# Mutating an antibody Fv against a DUF427 domain-containing protein

The target is a DUF427 domain-containing protein: MKASWNGVVVAESDDTVLVEGNHYFPESALKREYFTFSNHKTMCPWKGQATYLSLLINGELNADAAWTYVDPKPEAEQIRGRVAFWKGVKVTE

The starting Fv, numbered sequentially along each chain: VH: QVQLVQSGAEVKKPGASVKVSCKAFGYTFTDYDIHWVRQAPGQGLEWVGWIYPGDGDTNYAQKFQGRVTMTRDTSISTAYMELSRLRSDDTAVYYCARTKENFVSIAIWGQGTMVTVSS VL: DIQMTQSPSSVSASVGDRVTIACRASESIYHDLNWYQQRPGKAPQLLIYAAMLLDSGVPSRFSGSGSGTDFTLTINSLQPEDFATYYCQQEDWYSRTFGGGTKLEIK

The two are predicted to dock like this:
Amino acid sequence: MKASWNGVVVAESDDTVLVEGNHYFPESALKREYFTFSNHKTMCPWKGQATYLSLLINGELNADAAWTYVDPKPEAEQIRGRVAFWKGVKVTE
Amino acid sequence: QVQLVQSGAEVKKPGASVKVSCKAFGYTFTDYDIHWVRQAPGQGLEWVGWIYPGDGDTNYAQKFQGRVTMTRDTSISTAYMELSRLRSDDTAVYYCARTKENFVSIAIWGQGTMVTVSS
Amino acid sequence: DIQMTQSPSSVSASVGDRVTIACRASESIYHDLNWYQQRPGKAPQLLIYAAMLLDSGVPSRFSGSGSGTDFTLTINSLQPEDFATYYCQQEDWYSRTFGGGTKLEIK
Repeated sequence: MKASWNGVVVAESDDTVLVEGNHYFPESALKREYFTFSNHKTMCPWKGQATYLSLLINGELNADAAWTYVDPKPEAEQIRGRVAFWKGVKVTE
Repeated sequence: QVQLVQSGAEVKKPGASVKVSCKAFGYTFTDYDIHWVRQAPGQGLEWVGWIYPGDGDTNYAQKFQGRVTMTRDTSISTAYMELSRLRSDDTAVYYCARTKENFVSIAIWGQGTMVTVSS
Repeated sequence: DIQMTQSPSSVSASVGDRVTIACRASESIYHDLNWYQQRPGKAPQLLIYAAMLLDSGVPSRFSGSGSGTDFTLTINSLQPEDFATYYCQQEDWYSRTFGGGTKLEIK
């Protein structure tokens, strides 16, 4: 699986977990030079609190383009620390 | 227009506790982490911890574990930092600060609260 | 814990000079580094975030560079208001670490 934005591959892994239609990449698969931390948070009733990352590529920002559950509820343990994408990030094989 | 206003200076004896308040204005209080940073006279900046007012979650620097408690009251948009078992080397200016929009960078600072611990 | 080392601890310079301040992290922090200015008696102010991005209202004579472990703050054409103490600061999911600071004094 590859995650791409603005023609740049920002994550790549053969070890993704599919939950609710989202591919969750291992943290080690991120090309961290393209990410910055976001202050945004949301709550999922069964997964727990999501925290967000933004993409910052050549000065262009895609705010909150990725999310993760760093301390998920027990039902979501399989995605602990994994990263999923939205907001125009293309996830392909 | 975004502003953090802190409580006034405090003088305490060793072994006491201090509770510093930080009232937020001009934004949705529950949307941003509040950090606490202190500075002893003539010294550098030292991060104490953060609280997320949305759910009350906290994280403290290892040095302050067991002595610091951060809380908030969302009804009055106010964050608190309580430091217990005070020592003379806790004498410092204590700042609260909010993160920048879309980033976790500490950006908006309160005016600081001087806490003096002396016998 | 990540250690942040600033150098020099102080520097003397004249108005109009170009000044550089270095910051080193004990392990890679990618670009997760902020720079702060603190004038005497004032709260710190954010200058640069994400190693290289200027905060709103910061003059273009300030610039940040570096990634990984080695970072630089540069002030071109130093102005009287730039005499202050400068801190680098690392961030991650849970914690923050400040450098020891660099005091910039008028020569």

All structures and binding effects described here are predicted by computation, and none is measured.

## Light-chain Y30F, D32R and Y94W

With light-chain Y30F, D32R and Y94W, predicted binding is greatly reduced, and no reliable complex emerges. In the starting design, light-chain Y30 lies against target R32, and light-chain D32 forms a salt bridge with it. Replacing that attraction with repulsion is a plausible cause, although the mutations cannot be separated.

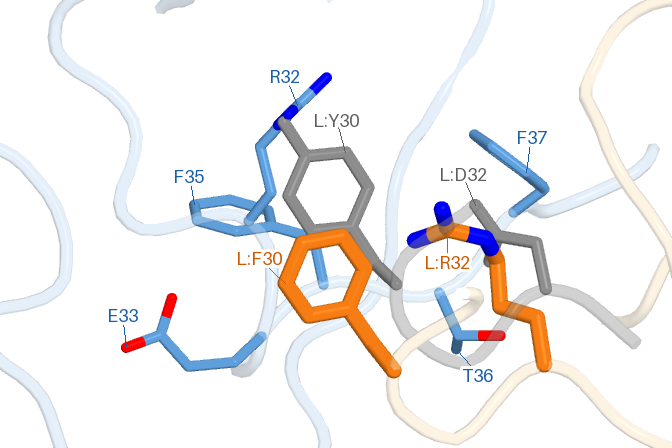
Light-chain D32R and Y30F near target R32, E33 and F37, with old side chains gray, new ones orange and target residues blue. Only one of the repeated predictions is pictured each time, with dashes for its possible hydrogen bonds; a bond that most other predictions lack is treated as absent in the text.

## Light-chain R96S

Light-chain R96S gives a better predicted binder, which becomes the current lead. Neither side chain touches the target consistently, but light-chain W93 gains hydrogen bonds to the backbone of target S38 and Y52, and contact with target V70. Removing the bulky arginine may let the loop settle more favorably, outweighing losses such as the hydrogen bond from light-chain H31 to target F35.

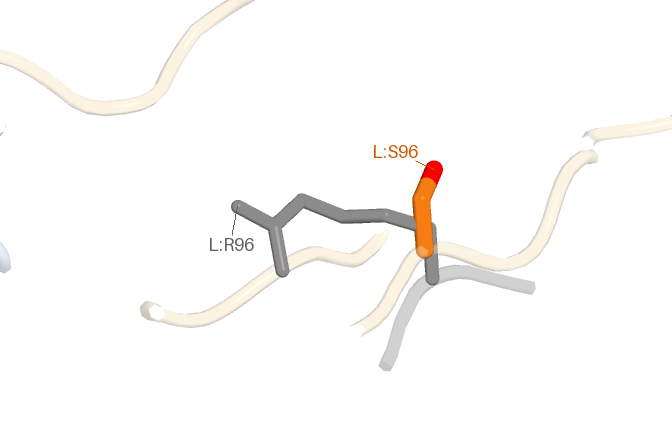
Light-chain R96S, with no target residue close enough to show.

## Heavy-chain Y32G with light-chain A50M and L53I

The predicted effect of heavy-chain Y32G with light-chain A50M and L53I is negative. The methionine reaches target T36 and L61, but the glycine and isoleucine largely give up packing against target N39 and L56, respectively. The Fv shifts, gaining contacts at target K41 and M43 while heavy-chain CDR3 loses others at target F37, N39 and L61, apparently a poor exchange.

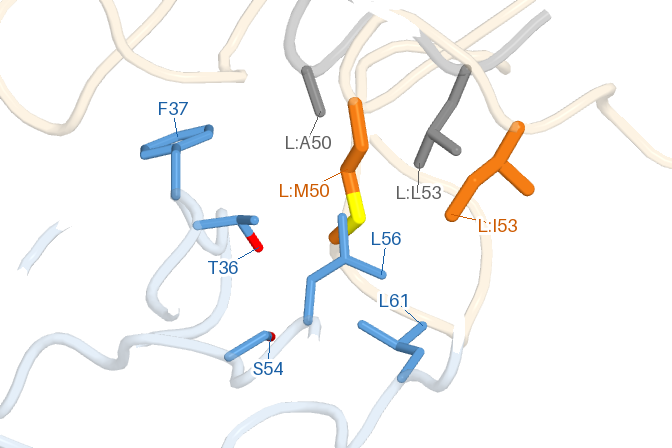
Light-chain A50M and L53I near target T36, L56 and L61.

## Heavy-chain D31S with light-chain D92T and Y94D

Heavy-chain D31S with light-chain D92T and Y94D makes a far poorer predicted binder, with no dependable placement on the target. In the current lead, light-chain D92 and Y94 rest against target F37 and V70. A branched threonine or a new charge may fit these nonpolar neighbors badly.

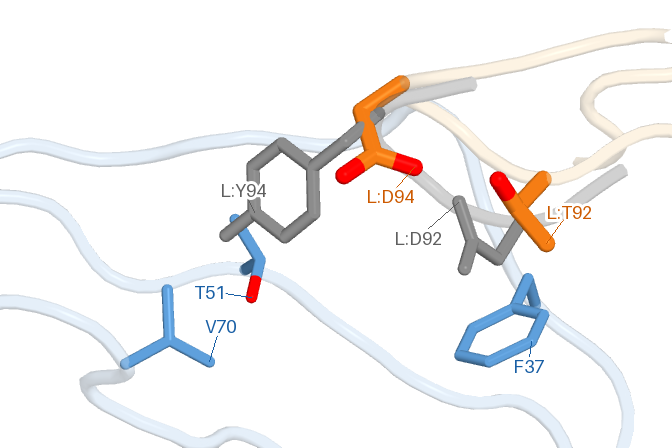
Light-chain D92T and Y94D near target F37, T51 and V70.

## Heavy-chain N102S with light-chain A50L

Predicted binding is reduced by heavy-chain N102S with light-chain A50L. The serine backbone hydrogen-bonds to target S38 and N39, and the leucine meets target T36 and L56. Against these gains, the asparagine's contact with target A63 disappears, as does that of heavy-chain Y32 with target N39. The contacts offer no clear explanation.

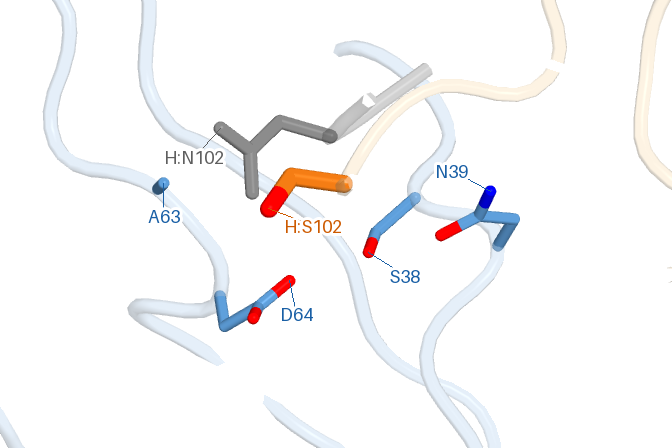
Heavy-chain N102S near target S38, N39 and A63.

## Heavy-chain N102G

Heavy-chain N102G leaves predicted binding essentially unchanged and is not carried forward. Glycine loses contact with target A63 but keeps the backbone hydrogen bond to target N39, and heavy-chain F103 adds another. The side chain thus seems dispensable, which casts suspicion on light-chain A50L in the preceding design without clearing the serine.

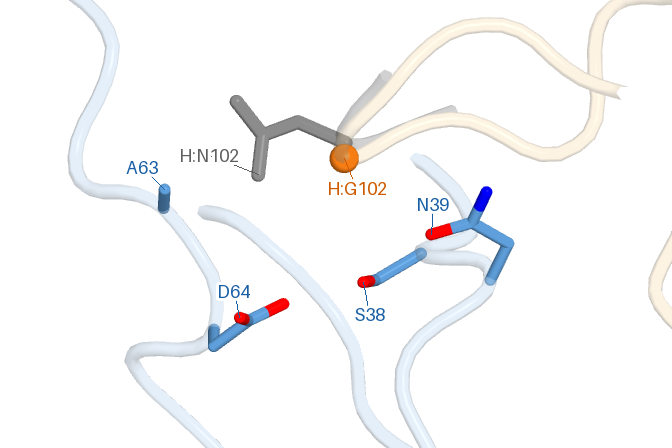
Heavy-chain N102G near target S38, N39 and A63.

## Light-chain L53V and W93Y

Light-chain L53V and W93Y have a strongly negative predicted effect, leaving the bound arrangement uncertain. In the current lead, the tryptophan lies against target F37, T51, Y52, L53, T68 and V70 while hydrogen-bonding to the target backbone. Tyrosine probably cannot reproduce that fit, and the shorter valine may also fall short of target L56.

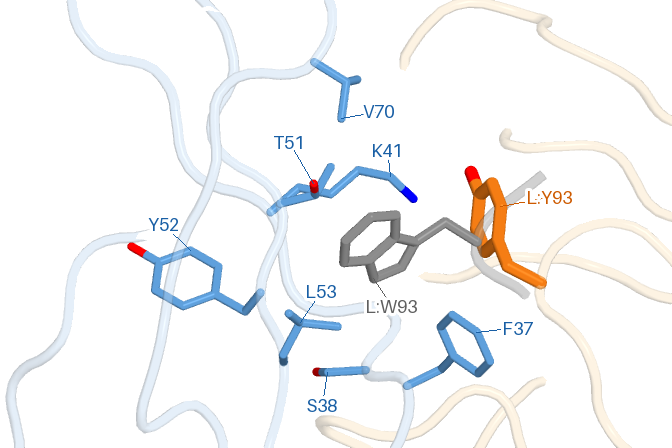
Light-chain W93Y among target F37, T51, Y52, L53 and V70.

## Heavy-chain F103N with light-chain W93D

Pairing heavy-chain F103N with light-chain W93D sharply reduces predicted binding and yields no trustworthy structure. The phenylalanine normally covers target T36 and L61, and the tryptophan the patch around target F37. Small polar side chains are likely poor substitutes for aromatic rings on these largely nonpolar surfaces.

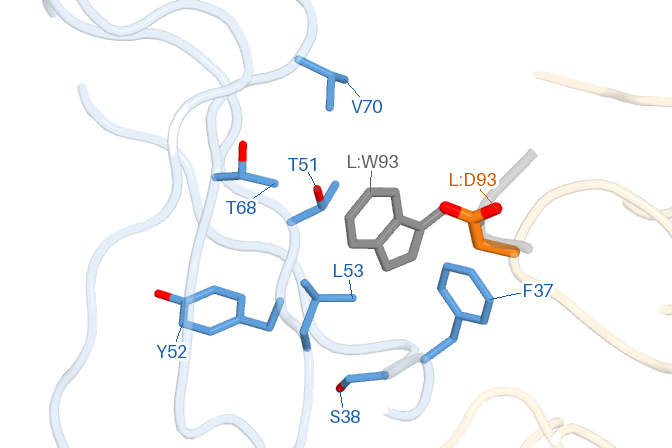
Light-chain W93D among target F37, T51, L53 and T68.

## Light-chain D92S and W93Y

A much poorer predicted binder results from light-chain D92S and W93Y. Of the tryptophan's partners, tyrosine retains only target F37, and the hydrogen bonds to the target backbone vanish. The serine merely grazes that same phenylalanine. This supports a need for the broad indole ring, though neither mutation is tested alone.

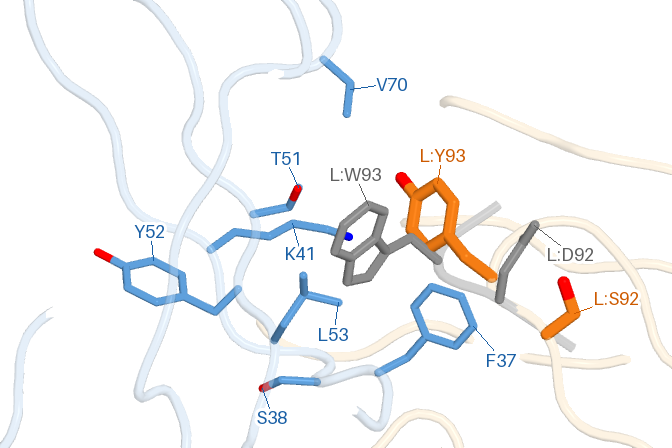
Light-chain W93Y and D92S near target F37, S38 and Y52.

## Heavy-chain T99E and N102G

Predicted binding is improved by heavy-chain T99E and N102G, and both join light-chain R96S in the current lead. Glutamate, like threonine, hydrogen-bonds to target N39. Heavy-chain F103 gains a backbone hydrogen bond to that residue too, and light-chain H31 recovers its bond to target F35, although light-chain W93 loses some contacts.

Because the glycine alone is neutral, the gain probably comes from glutamate, at least in this pairing. Its longer, charged side chain may be a better acceptor for the target's amide.

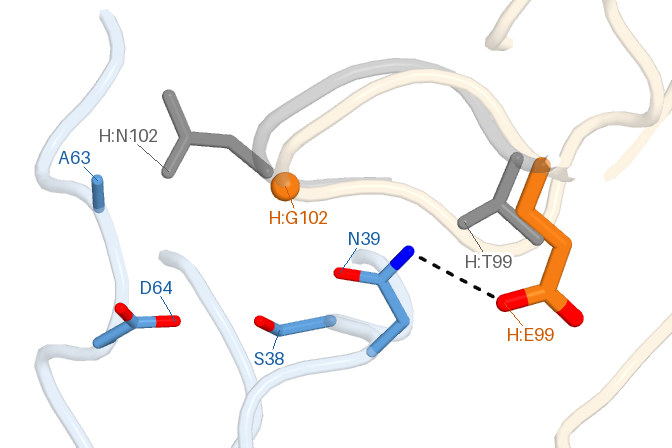
Heavy-chain T99E and N102G near target S38, N39 and A63.

## Heavy-chain V104P with light-chain E91P

For heavy-chain V104P with light-chain E91P, the predicted effect is strongly negative, and the Fv cannot be placed with confidence. The original valine sits against target F37 and N39, whereas the glutamate only brushes target F37. Proline restricts the backbone and removes its amide hydrogen, so either mutation could distort a central loop.

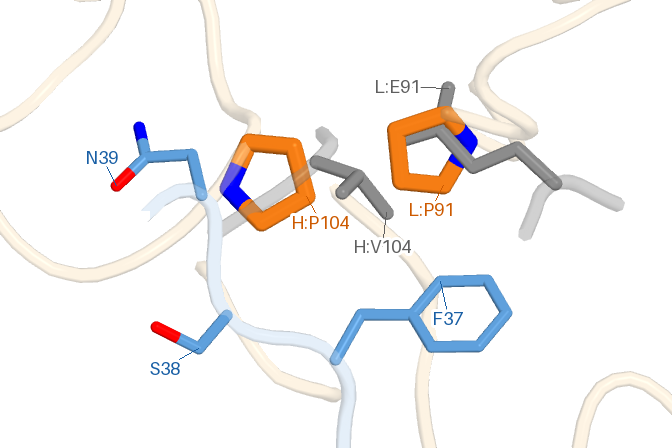
Heavy-chain V104P and light-chain E91P near target F37, S38 and N39.

## Light-chain D32Q, W93N and Y94W

Light-chain D32Q, W93N and Y94W greatly reduce predicted binding. Neutral glutamine forfeits the salt bridge to target R32, and asparagine retains only target F37 from the old tryptophan's patch. The new tryptophan next door finds no lasting contact, so it apparently cannot stand in. The salt bridge between heavy-chain D33 and target K41 also breaks.

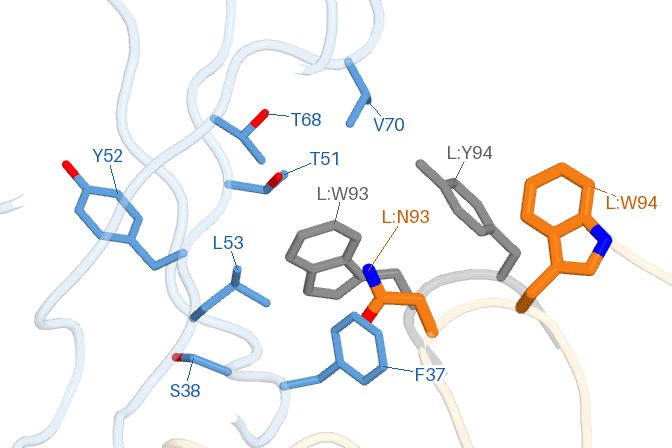
Light-chain W93N and Y94W near target F37, T51, L53 and V70.

## Heavy-chain D55R with light-chain Y94R

With heavy-chain D55R and light-chain Y94R, predicted binding is about the same, and the current lead stands. The heavy-chain arginine lies along target M43 and hydrogen-bonds to target Q49, which aspartate scarcely reaches. The light-chain arginine loses a faint contact with target V70. Both positions seem peripheral here, though opposing effects could cancel.

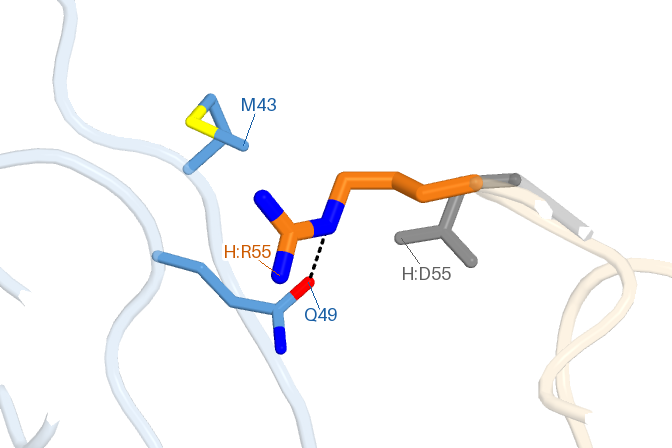
Heavy-chain D55R near target M43 and Q49.

## Light-chain E91I and D92F

Light-chain E91I and D92F produce a far poorer predicted binder with no well-defined complex. Both acidic residues border target F37, the aspartate more closely. Hydrophobic replacements might seem suited to that ring, but their shapes may disturb the loop that positions light-chain W93.

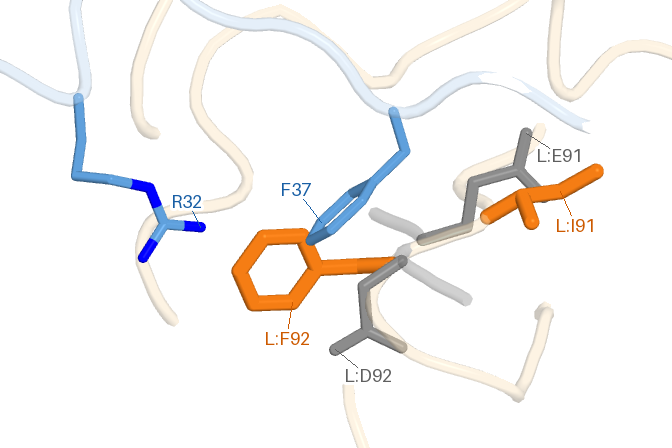
Light-chain E91I and D92F near target R32 and F37.

## Heavy-chain D55N with light-chain H31N and D55E

The predicted effect of heavy-chain D55N with light-chain H31N and D55E is positive, and all three are kept. Light-chain N31 preserves the histidine's hydrogen bond to the backbone of target E33 but drops the one to target F35. Heavy-chain N55 still only skims target Q49, and light-chain E55 makes no persistent contact. Light-chain W93 regains target V70, which may help, but the contacts do not identify the responsible mutation.

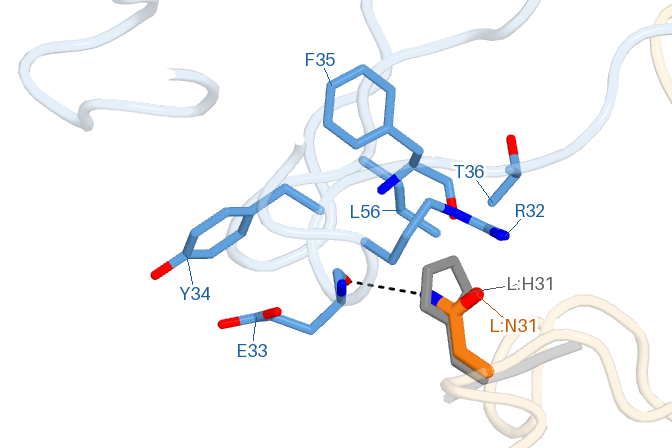
Light-chain H31N near target R32, E33 and F35.

## What the predictions favor

The best design carries heavy-chain D55N, T99E and N102G with light-chain H31N, D55E and R96S. It is a far better predicted binder than the start, with a confidently modelled interface.

Its sequence: VH: QVQLVQSGAEVKKPGASVKVSCKAFGYTFTDYDIHWVRQAPGQGLEWVGWIYPGNGDTNYAQKFQGRVTMTRDTSISTAYMELSRLRSDDTAVYYCAREKEGFVSIAIWGQGTMVTVSS VL: DIQMTQSPSSVSASVGDRVTIACRASESIYNDLNWYQQRPGKAPQLLIYAAMLLESGVPSRFSGSGSGTDFTLTINSLQPEDFATYYCQQEDWYSSTFGGGTKLEIK

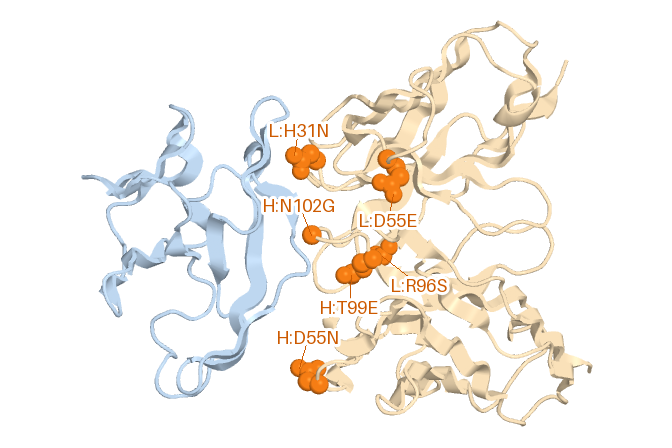
The final complex, with the target pale blue, the Fv pale orange and mutated side chains as orange spheres.

The predictions favor tryptophan at light-chain 93, spread across the target patch around F37, T51 and L53. Nonpolar side chains extend this packing: heavy-chain V104 on target F37, heavy-chain F103 on target L61, and light-chain M52 and L53 on target L56. Target N39 is best served by hydrogen bonds from heavy-chain E99 and the adjoining loop backbone, where glycine suffices at position 102. Aspartates at light-chain 32 and heavy-chain 33 complement target R32 and K41, while serine is preferred to arginine at light-chain 96, apparently for indirect reasons.

The warnings all come from combined mutations, so individual blame remains uncertain. The predictions argue against replacing light-chain W93 or D92, removing the negative charge of light-chain D32, enlarging light-chain A50, and introducing proline at heavy-chain 104 or light-chain 91.